# Shaping a minibinder for a putative glutamate formimidoyltransferase

A tyrosine sits in a loop near the end of the target chain, beside a run of strands bearing both greasy and charged side chains. This surface belongs to a putative glutamate formimidoyltransferase (formimidoyltetrahydrofolate cyclodeaminase) from fabids, possibly just one domain of it.

Target sequence: MDYNTACKDKKKKTIDQSMLLCCKLFISESRNLAVLDAIERAARLDPESVIVNKFEDRAYNRVRYTIVSYVLHDSTGSAIYSPLHQTVLAMAEAAFGAINLEQHSGAHPRLGVVDDIVFHPLARASLDEAAWLAKAVAVDIGNKFQGCSSISICCSTPYRQGS

Starting binder, 74 residues: MITEEELKKQFKKVFPNEDKISFKYSLGMYDEDGNPFDKAFSEEFIKRLDKFVKLVIEYLKEQKEEFEKKKKKN

In silico complex, binder last:
């Protein structure tokens, strides 16, 4: 029995902001500092999300951000809110905005700068909350970036927290 | 006051292999032995994770308070 499963009950519990989710945001750019700065500034627009890791893979010109925030539930136990939702959207918007401005001079527009958006539990949360958030973000990405069919949005726990 | 850099350092202590495995293991986190995050956790790992979670919560609370103070002054 894993840590999160043993602590979770389908019944109502005290609201606890220690239920944390991660997002791994995959960017196909590691050399253009203006683009990366725009993405990181967008992440800081919401004080309730934080970048806790930036993995630079310069050989393949890509960066992976790990962003953390909490998830809240209503009195029935349904997930209703996480700051990660708007933070990840803002980072994606910044990436597209910054990369498209640099390519304005006649180069082929680069719409694939955001490759993957992956949500997963970090602490006291489950795959259910990650899936809820991934679905919510996927809807908004589809609405805001209707020409960007290359973005893969999912939830994943390629590992089980103690299960 | 907890800083973003301090959180990044503490994240690495909990997940020391996050950046060492490779980009292609991009979906998860890796324990101190380099295994995918699907193994039973040691008591020591649970302690480090709990400590990091408390630091994250305190950091986010501090940032929200700072943000609201700046918003009101402007």
């Amino acid at each position: 029995m894993d840590y999160n499963t043993a602590c979770k009950d389908k019944k109502k519990k005290t609201i606890d902001q220690s239920m944390l989710l991660c997002c791994k945001l995959f960017i196909s750019e590691s050399r253009n500092l203006a683009v990366l700065d725009a993405i990181e500034r967008a992440a800081r627009l919401d004080p309730e999300s934080v970048i806790v890791n930036k993995f630079e893979d310069r050989a393949y010109n890509r960066v992976r951000y790990t962003i953390v925030s909490y998830v809240l539930h209503d009195s029935t136990g349904s997930a209703i809110y996480s700051p990660l939702h708007q933070t990840v959207l803002a980072m994606a918007e910044a990436a597209f905005g910054a990369i498209n401005l640099e390519q304005h001079s006649g180069a082929h527009p680069r719409l694939g700068v955001v490759d993957d958006i992956v949500f997963h539990p970090l602490a006291r949360a489950s795959l259910d909350e990650a899936a809820w958030l991934a679905k919510a973000v996927a809807v908004d990405i589809g609405n805001k970036f209707q020409g960007c069919s290359s973005i893969s949005i999912c939830c994943s726990t390629p590992y089980r927290q103690g299960s | 006051m907890i800083t973003e850099e301090e959180l990044k350092k503490q994240f690495k202590k909990v997940f020391p292999n996050e950046d060492k495995i490779s980009f292609k293991y991009s979906l998860g986190m890796y324990d101190e032995d380099g295994n995918p995050f699907d193994k039973a956790f040691s008591e020591e790992f649970i302690k480090r994770l709990d400590k990091f979670v408390k630091l994250v919560i305190e950091y986010l609370k501090e940032q929200k308070e700072e943000f609201e103070k700046k918003k009101k002054k402007n």

The binder has two helices joined by a long loop. Every structure and binding effect here is a computed estimate, untested by experiment. Each round makes substitutions in the parent, meaning the best binder so far.

## Round 1: L60->F

Problem: Following L60->F, how does predicted binding compare with the parent's?

Solution: It is better. In the binder's second helix, leucine lies against target E48, S49 and V50. Phenylalanine keeps these and also reaches target S69 and Y70 as the binder resettles, so the larger ring probably fills spare room. This design becomes the parent.

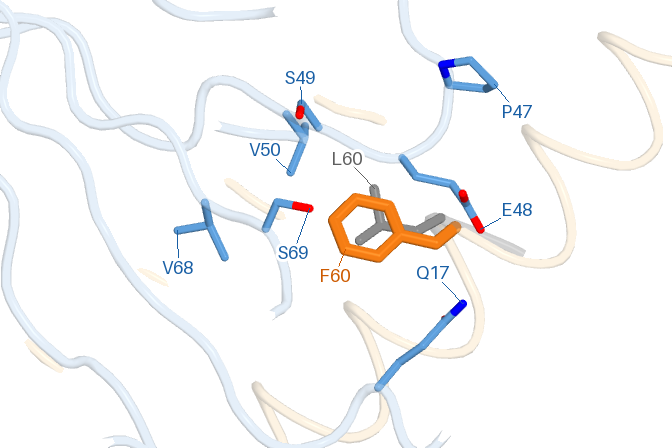
L60->F, with the old side chain gray, the new one orange, and target residues including E48, S49, V50 and S69 blue. In every panel, a dashed line is a polar contact in that particular model; the discussion ignores those that don't recur across predictions.

## Round 2: V56->Y

Problem: What is the predicted binding outcome of V56->Y?

Solution: Severely impaired binding. Valine, one helical turn from binder F60, rests on target L20. With tyrosine, the model cannot place the binder reliably, which suggests too little space for a large ring. The parent stays.

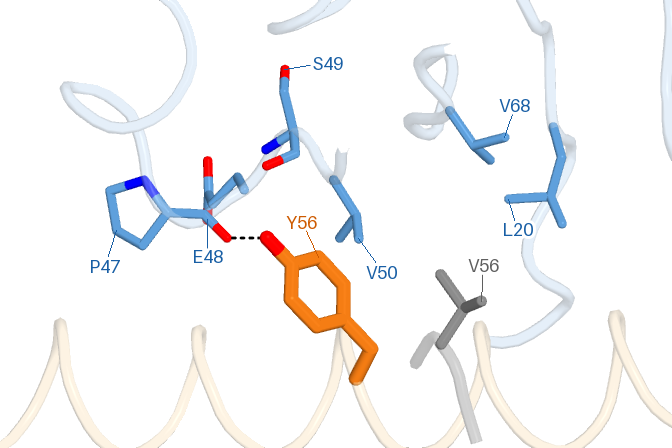
V56->Y with target L20, V50 and V68.

## Round 3: L27->G, E32->K, K39->V, A40->E

Problem: Going by the prediction, would we regret ordering L27->G, E32->K, K39->V and A40->E together?

Solution: No, predicted binding improves. All four lie in the binder's loop. G27 gives up leucine's contact with target H120 but forms a backbone hydrogen bond with target T157. V39, where lysine had no lasting contact, meets target Y159 and bonds backbone to backbone with target R160. Binder K32 stays unengaged, and E40 only grazes target Q161.

In the shifted complex, binder E18 and I21 also reach target Y159. A closer fit between the two loops may explain the gain, though no single substitution can claim it. All four carry forward into the new parent.

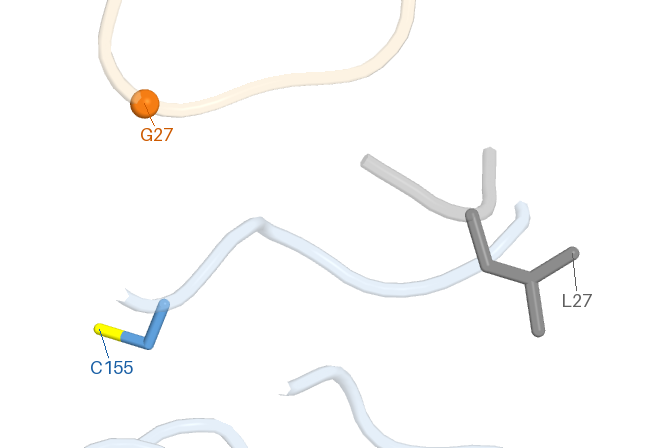
L27->G near target C155, with the old binder overlaid on the new pose.

## Round 4: E4->D, E18->H, F41->S, L49->V

Problem: Does combining E4->D, E18->H, F41->S and L49->V improve predicted binding?

Solution: No, it worsens it. In the first helix, the shorter D4 loses the salt bridge to target R44. Binder H18 touches target N53 but lacks glutamate's bonds to target K24, R64, T66 and Y159. Binder S41 abandons the ring's contacts with target D2 and Y159 through Q161, and V49 leaves target Y3. Any of these losses could matter, and the parent stays.

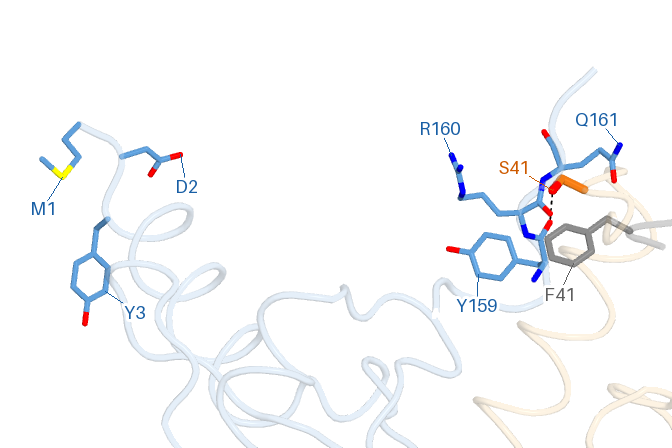
F41->S with target D2, Y159, R160 and Q161.

## Round 5: E4->M, D19->E, E40->D, L49->I

Problem: With E4->M, D19->E, E40->D and L49->I, how does the binder compare with the parent?

Solution: It is predicted to bind far worse. Binder M4 still touches target V50 but has no charge to pair with target R44. Binder E19 keeps target F55 while losing the hydrogen bond to target N53. Binder D40 makes no lasting contact, and I49 trades target Y3 for A123. The lost polar bonds may contribute, but blame cannot be apportioned. We keep the parent.

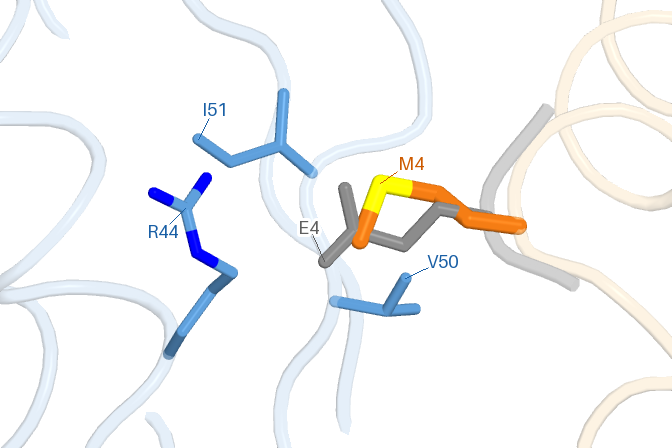
E4->M with target R44, V50 and I51.

## Round 6: F23->L, D38->E, F52->I, K64->L

Problem: How would you characterise the modelled effect of F23->L, D38->E, F52->I and K64->L?

Solution: Impaired binding. Binder F23 sits among target K24, F26, R64, V118 and S156; leucine keeps F26 but moves toward target F55 and R62. In the second helix, I52 loses target V52 and L122, and L64 cannot form lysine's salt bridge with target E48. A new bridge from binder E38 to target R160 apparently fails to compensate, so the parent stands.

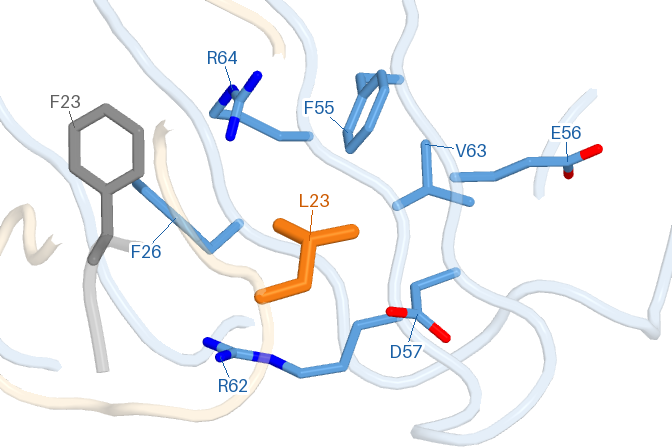
F23->L with target F26, F55, R62 and R64, the old binder overlaid on the new pose.

## Round 7: E18->L

Problem: Is E18->L an order we would expect to regret?

Solution: Probably, since predicted binding gets much worse. Leucine keeps the backbone bond to target R64 and touches target N53, but cannot pair with target K24 or hydrogen-bond to target T66 and Y159. Nearby binder D19 and I21 lose hydrogen bonds too, suggesting that the glutamate organises this stretch of loop. The parent stays.

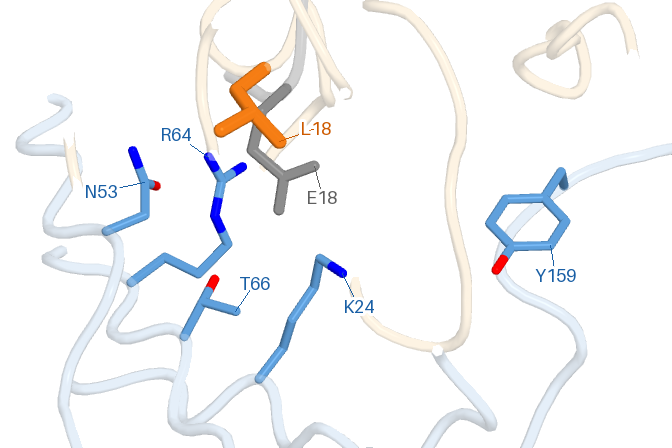
E18->L with target K24, N53, R64, T66 and Y159.

## Round 8: M29->W

Problem: Does M29->W improve binding in the model?

Solution: No, it is roughly neutral. This loop methionine touches target H120, P158 and Y159. Tryptophan keeps P158, reaches target K24, F26 and V118, and hydrogen-bonds to target S156. However, binder F23 loses target K24 and F26, so the new ring may simply take over a neighbour's contacts. We keep methionine.

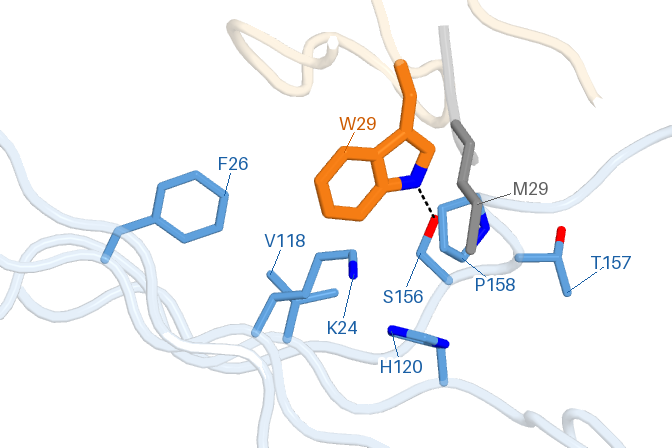
M29->W with target K24, F26, V118, S156 and P158.

## Round 9: F11->Y, V39->E, L49->F, Q63->K

Problem: After F11->Y, V39->E, L49->F and Q63->K, how does predicted binding compare with the parent's?

Solution: It is far worse. Binder Y11 keeps target V52 and N53 and adds T66, while K63 still meets target P47. Binder F49 moves from target Y3 to L122. Binder E39 loses valine's hold on target Y159 and R160, and binder E18 and I21 also let go of Y159. Release of that target loop is a plausible cause, though untested alone. The parent stays.

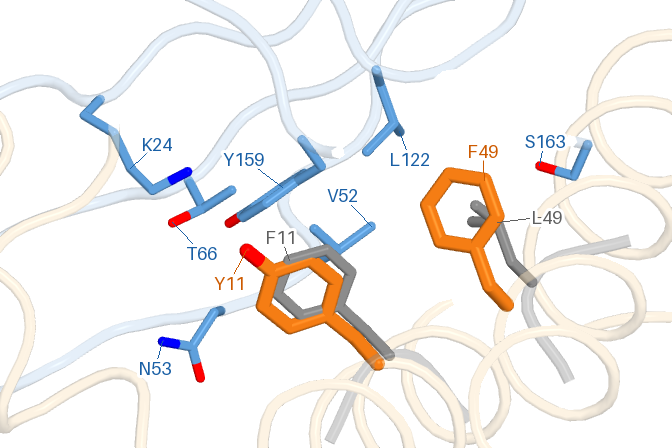
F11->Y and L49->F with target V52, N53, T66 and L122.

## Round 10: E4->Y, F11->M, G28->Y, V56->E

Problem: What binding outcome is expected from E4->Y, F11->M, G28->Y and V56->E?

Solution: Severely impaired binding, with no dependable complex to inspect. The substitutions remove the charge facing target R44 and the ring against target V52, add bulk near target T157, and put a charge where valine meets target L20. Each could be costly, and none is kept.

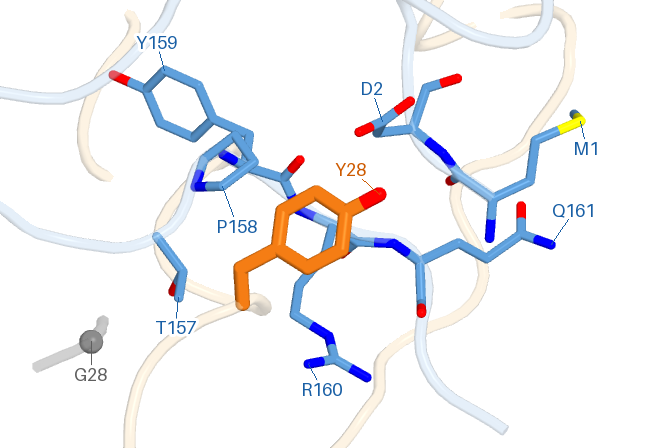
G28->Y with target T157, P158 and Y159, the variant overlaid on the parent's pose.

## Round 11: E18->Q

Problem: On the model's evidence, would we regret ordering E18->Q?

Solution: Probably, as predicted binding falls sharply. Glutamine is nearly glutamate's shape but uncharged. It retains the backbone bond to target R64, yet loses the salt bridge to target K24 and the hydrogen bonds to target T66 and Y159. Together with the leucine result, this points to a need for the carboxylate itself. The parent stays.

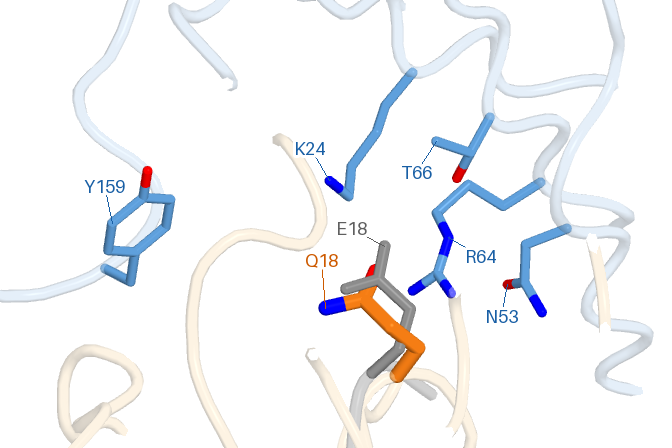
E18->Q with target K24, R64, T66 and Y159.

## Round 12: L7->R, F23->Y, F41->H, F60->Y

Problem: Do L7->R, F23->Y, F41->H and F60->Y together improve predicted binding?

Solution: No, they make it far worse, and the binder's placement becomes uncertain. Each adds polarity to a hydrophobic contact: binder L7 and F60 against target V50, F23 against target F26, and F41 against target Y159. Burying polar groups without partners may be the cost, but no culprit can be singled out. We keep the parent.

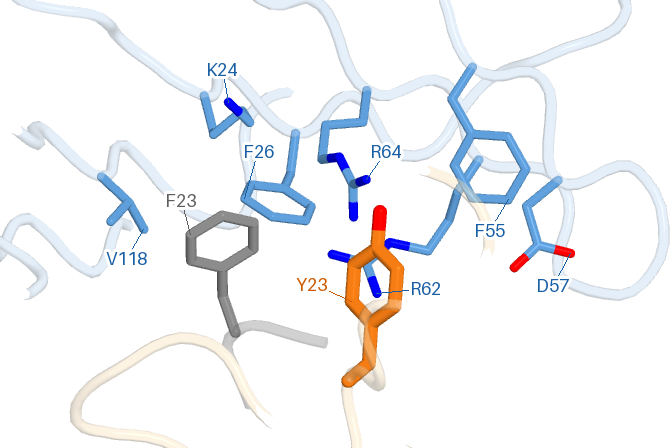
F23->Y with target K24, F26, R64 and V118, the variant overlaid on the parent's pose.

## Round 13: M29->Y

Problem: Following M29->Y, how does the binder compare with the parent?

Solution: It is predicted to bind worse. Tyrosine touches target S156 and P158 but gives up H120 and Y159. The backbone bonds from binder G27 to target T157 and from binder F41 to target Q161 also disappear. Since tryptophan is tolerated, size alone is an unlikely cause; tyrosine may disturb the loop without adding enough in return. The parent stays.

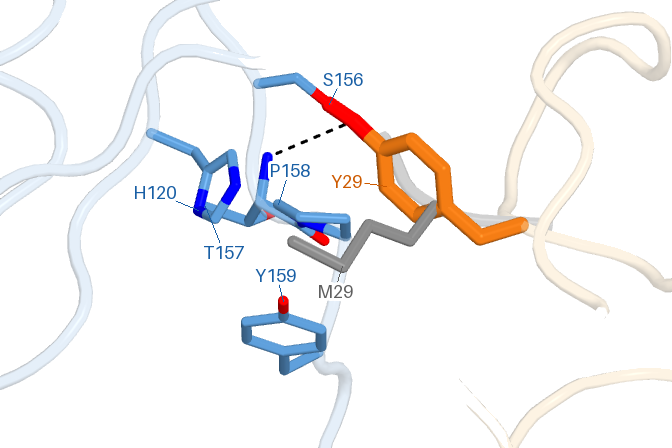
M29->Y with target H120, S156, P158 and Y159.

## Round 14: L7->M

Problem: How would you characterise the predicted outcome of L7->M?

Solution: Impaired binding. Both side chains meet target V50 from the first helix, so the local contact does not explain it. Elsewhere, binder E4 loses target V50, and the backbone bonds to target T157 and Q161 vanish. Perhaps branched leucine seats the helix more firmly. It remains in the parent.

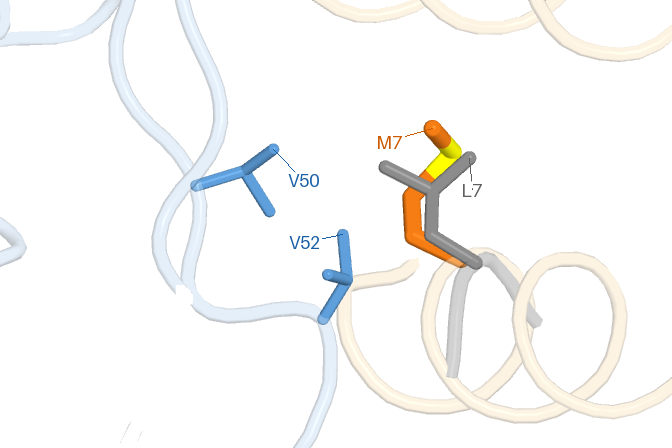
L7->M with target V50 and V52.

## Round 15: F11->E, F15->Y, F23->N, F41->P

Problem: Would we expect to regret ordering F11->E, F15->Y, F23->N and F41->P?

Solution: Probably, because predicted binding is much worse. Binder E11 gains a hydrogen bond to target N53 but sets a charge beside target V52. Binder Y15 keeps target L122 and Y159. Binder N23 leaves target F26 and V118, bonding to target R62 and R64, while P41 loses target Y159 and the backbone bond to Q161. The new hydrogen bonds seem a poor exchange for aromatic packing. The parent stays.

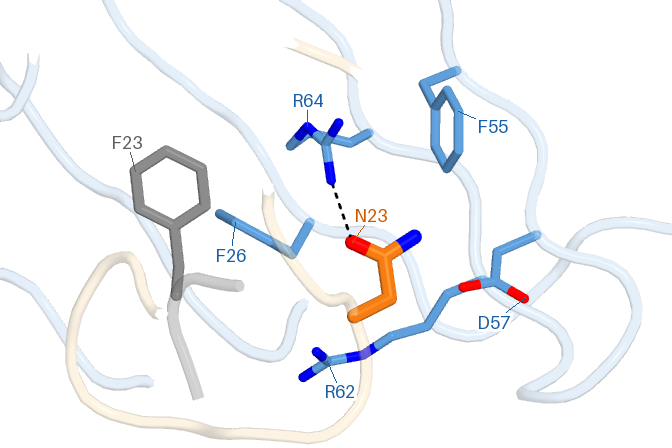
F23->N with target F26, D57, R62 and R64, the old binder overlaid on the new pose.

## Round 16: Y59->D

Problem: Does Y59->D improve modelled binding?

Solution: No, it makes it far worse. Tyrosine in the second helix covers target V50, which aspartate hardly reaches. The binder shifts, and its F23 loses target K24 and V118. A short, charged side chain probably leaves this hydrophobic patch poorly covered, so we keep tyrosine.

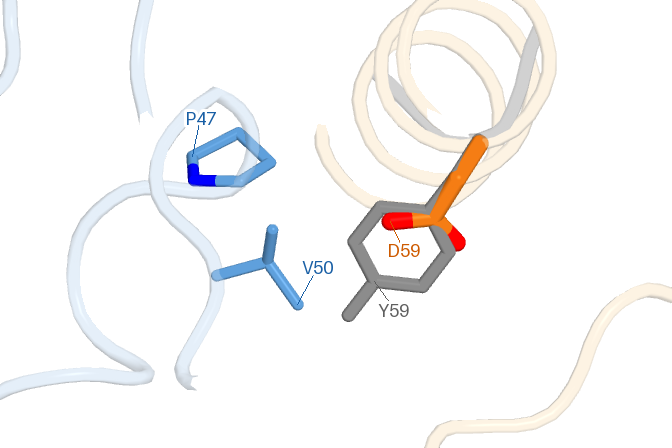
Y59->D with target P47 and V50.

## Round 17: Q10->E, I21->T, P36->I, V39->K

Problem: With Q10->E, I21->T, P36->I and V39->K, how does predicted binding compare with the parent's?

Solution: It is worse. Binder position 10 stays out of contact, and I36 only brushes target T157 and P158. Binder T21 loses isoleucine's backbone bond to target R64, K39 loses valine's to target R160, and both leave target Y159. New salt bridges from binder E18 and D19 to target R64 apparently do not cover these losses. The parent stays.

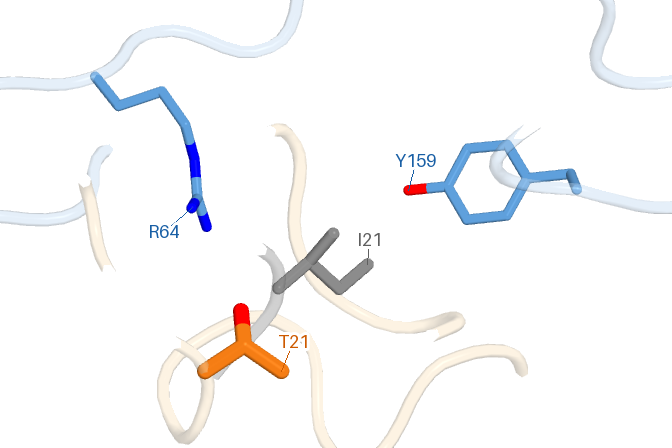
I21->T with target R64 and Y159.

## Round 18: F15->L, E18->S, G28->E, F41->M

Problem: What outcome is predicted for F15->L, E18->S, G28->E and F41->M?

Solution: Impaired binding. Binder L15 leaves target Y159 and scarcely reaches L122. Binder S18 keeps the backbone bond to target R64 and hydrogen-bonds to target K24, but lacks the salt bridge and the bonds to T66 and Y159. Binder E28 only skims target S156, and M41 retains just target Y159. The thinner interface is a likely cause, and the parent stands.

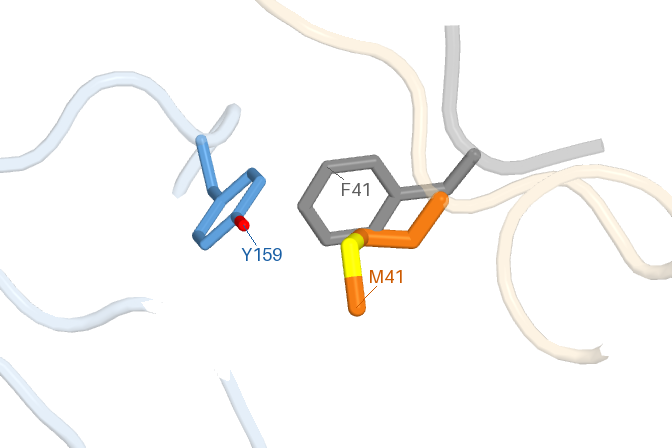
F41->M with target Y159, the old binder overlaid on the new pose.

## What the target wants

The best design overall comes from round 3 and carries L27->G, E32->K, K39->V, A40->E and L60->F. Its interface is modelled with confidence, and it is predicted to bind far better than the start.

Final sequence: MITEEELKKQFKKVFPNEDKISFKYSGGMYDKDGNPFDVEFSEEFIKRLDKFVKLVIEYFKEQKEEFEKKKKKN

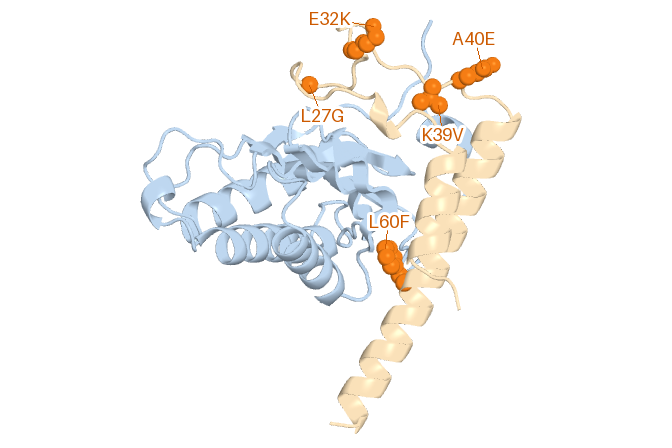
The final complex, with the target pale blue, the binder pale orange, and side chains that differ from the start as orange spheres.

The predictions favor hydrophobic cover around target V50 and L20: leucine at binder position 7, aromatic rings at 59 and 60, and compact valine at 56. In the polar site formed by target K24, T66 and Y159, they favor glutamate at binder position 18, where even glutamine falls short.

With less certainty, because the evidence comes from combined substitutions, they favor binder F15, I21, V39 and F41 around target Y159, and backbone bonds from binder G27 and V39 to that target loop. The same caution applies to binder F11 and F52 against target V52, binder F23 against target F26, and the salt bridges from binder E4 and K64 to target R44 and E48.

On these predictions, avoid neutralising binder E18, crowding position 56, or swapping hydrophobic contacts for short or charged side chains. Position 29 tolerates tryptophan but not tyrosine, and a new contact there seems to offer little if it displaces a neighbour's.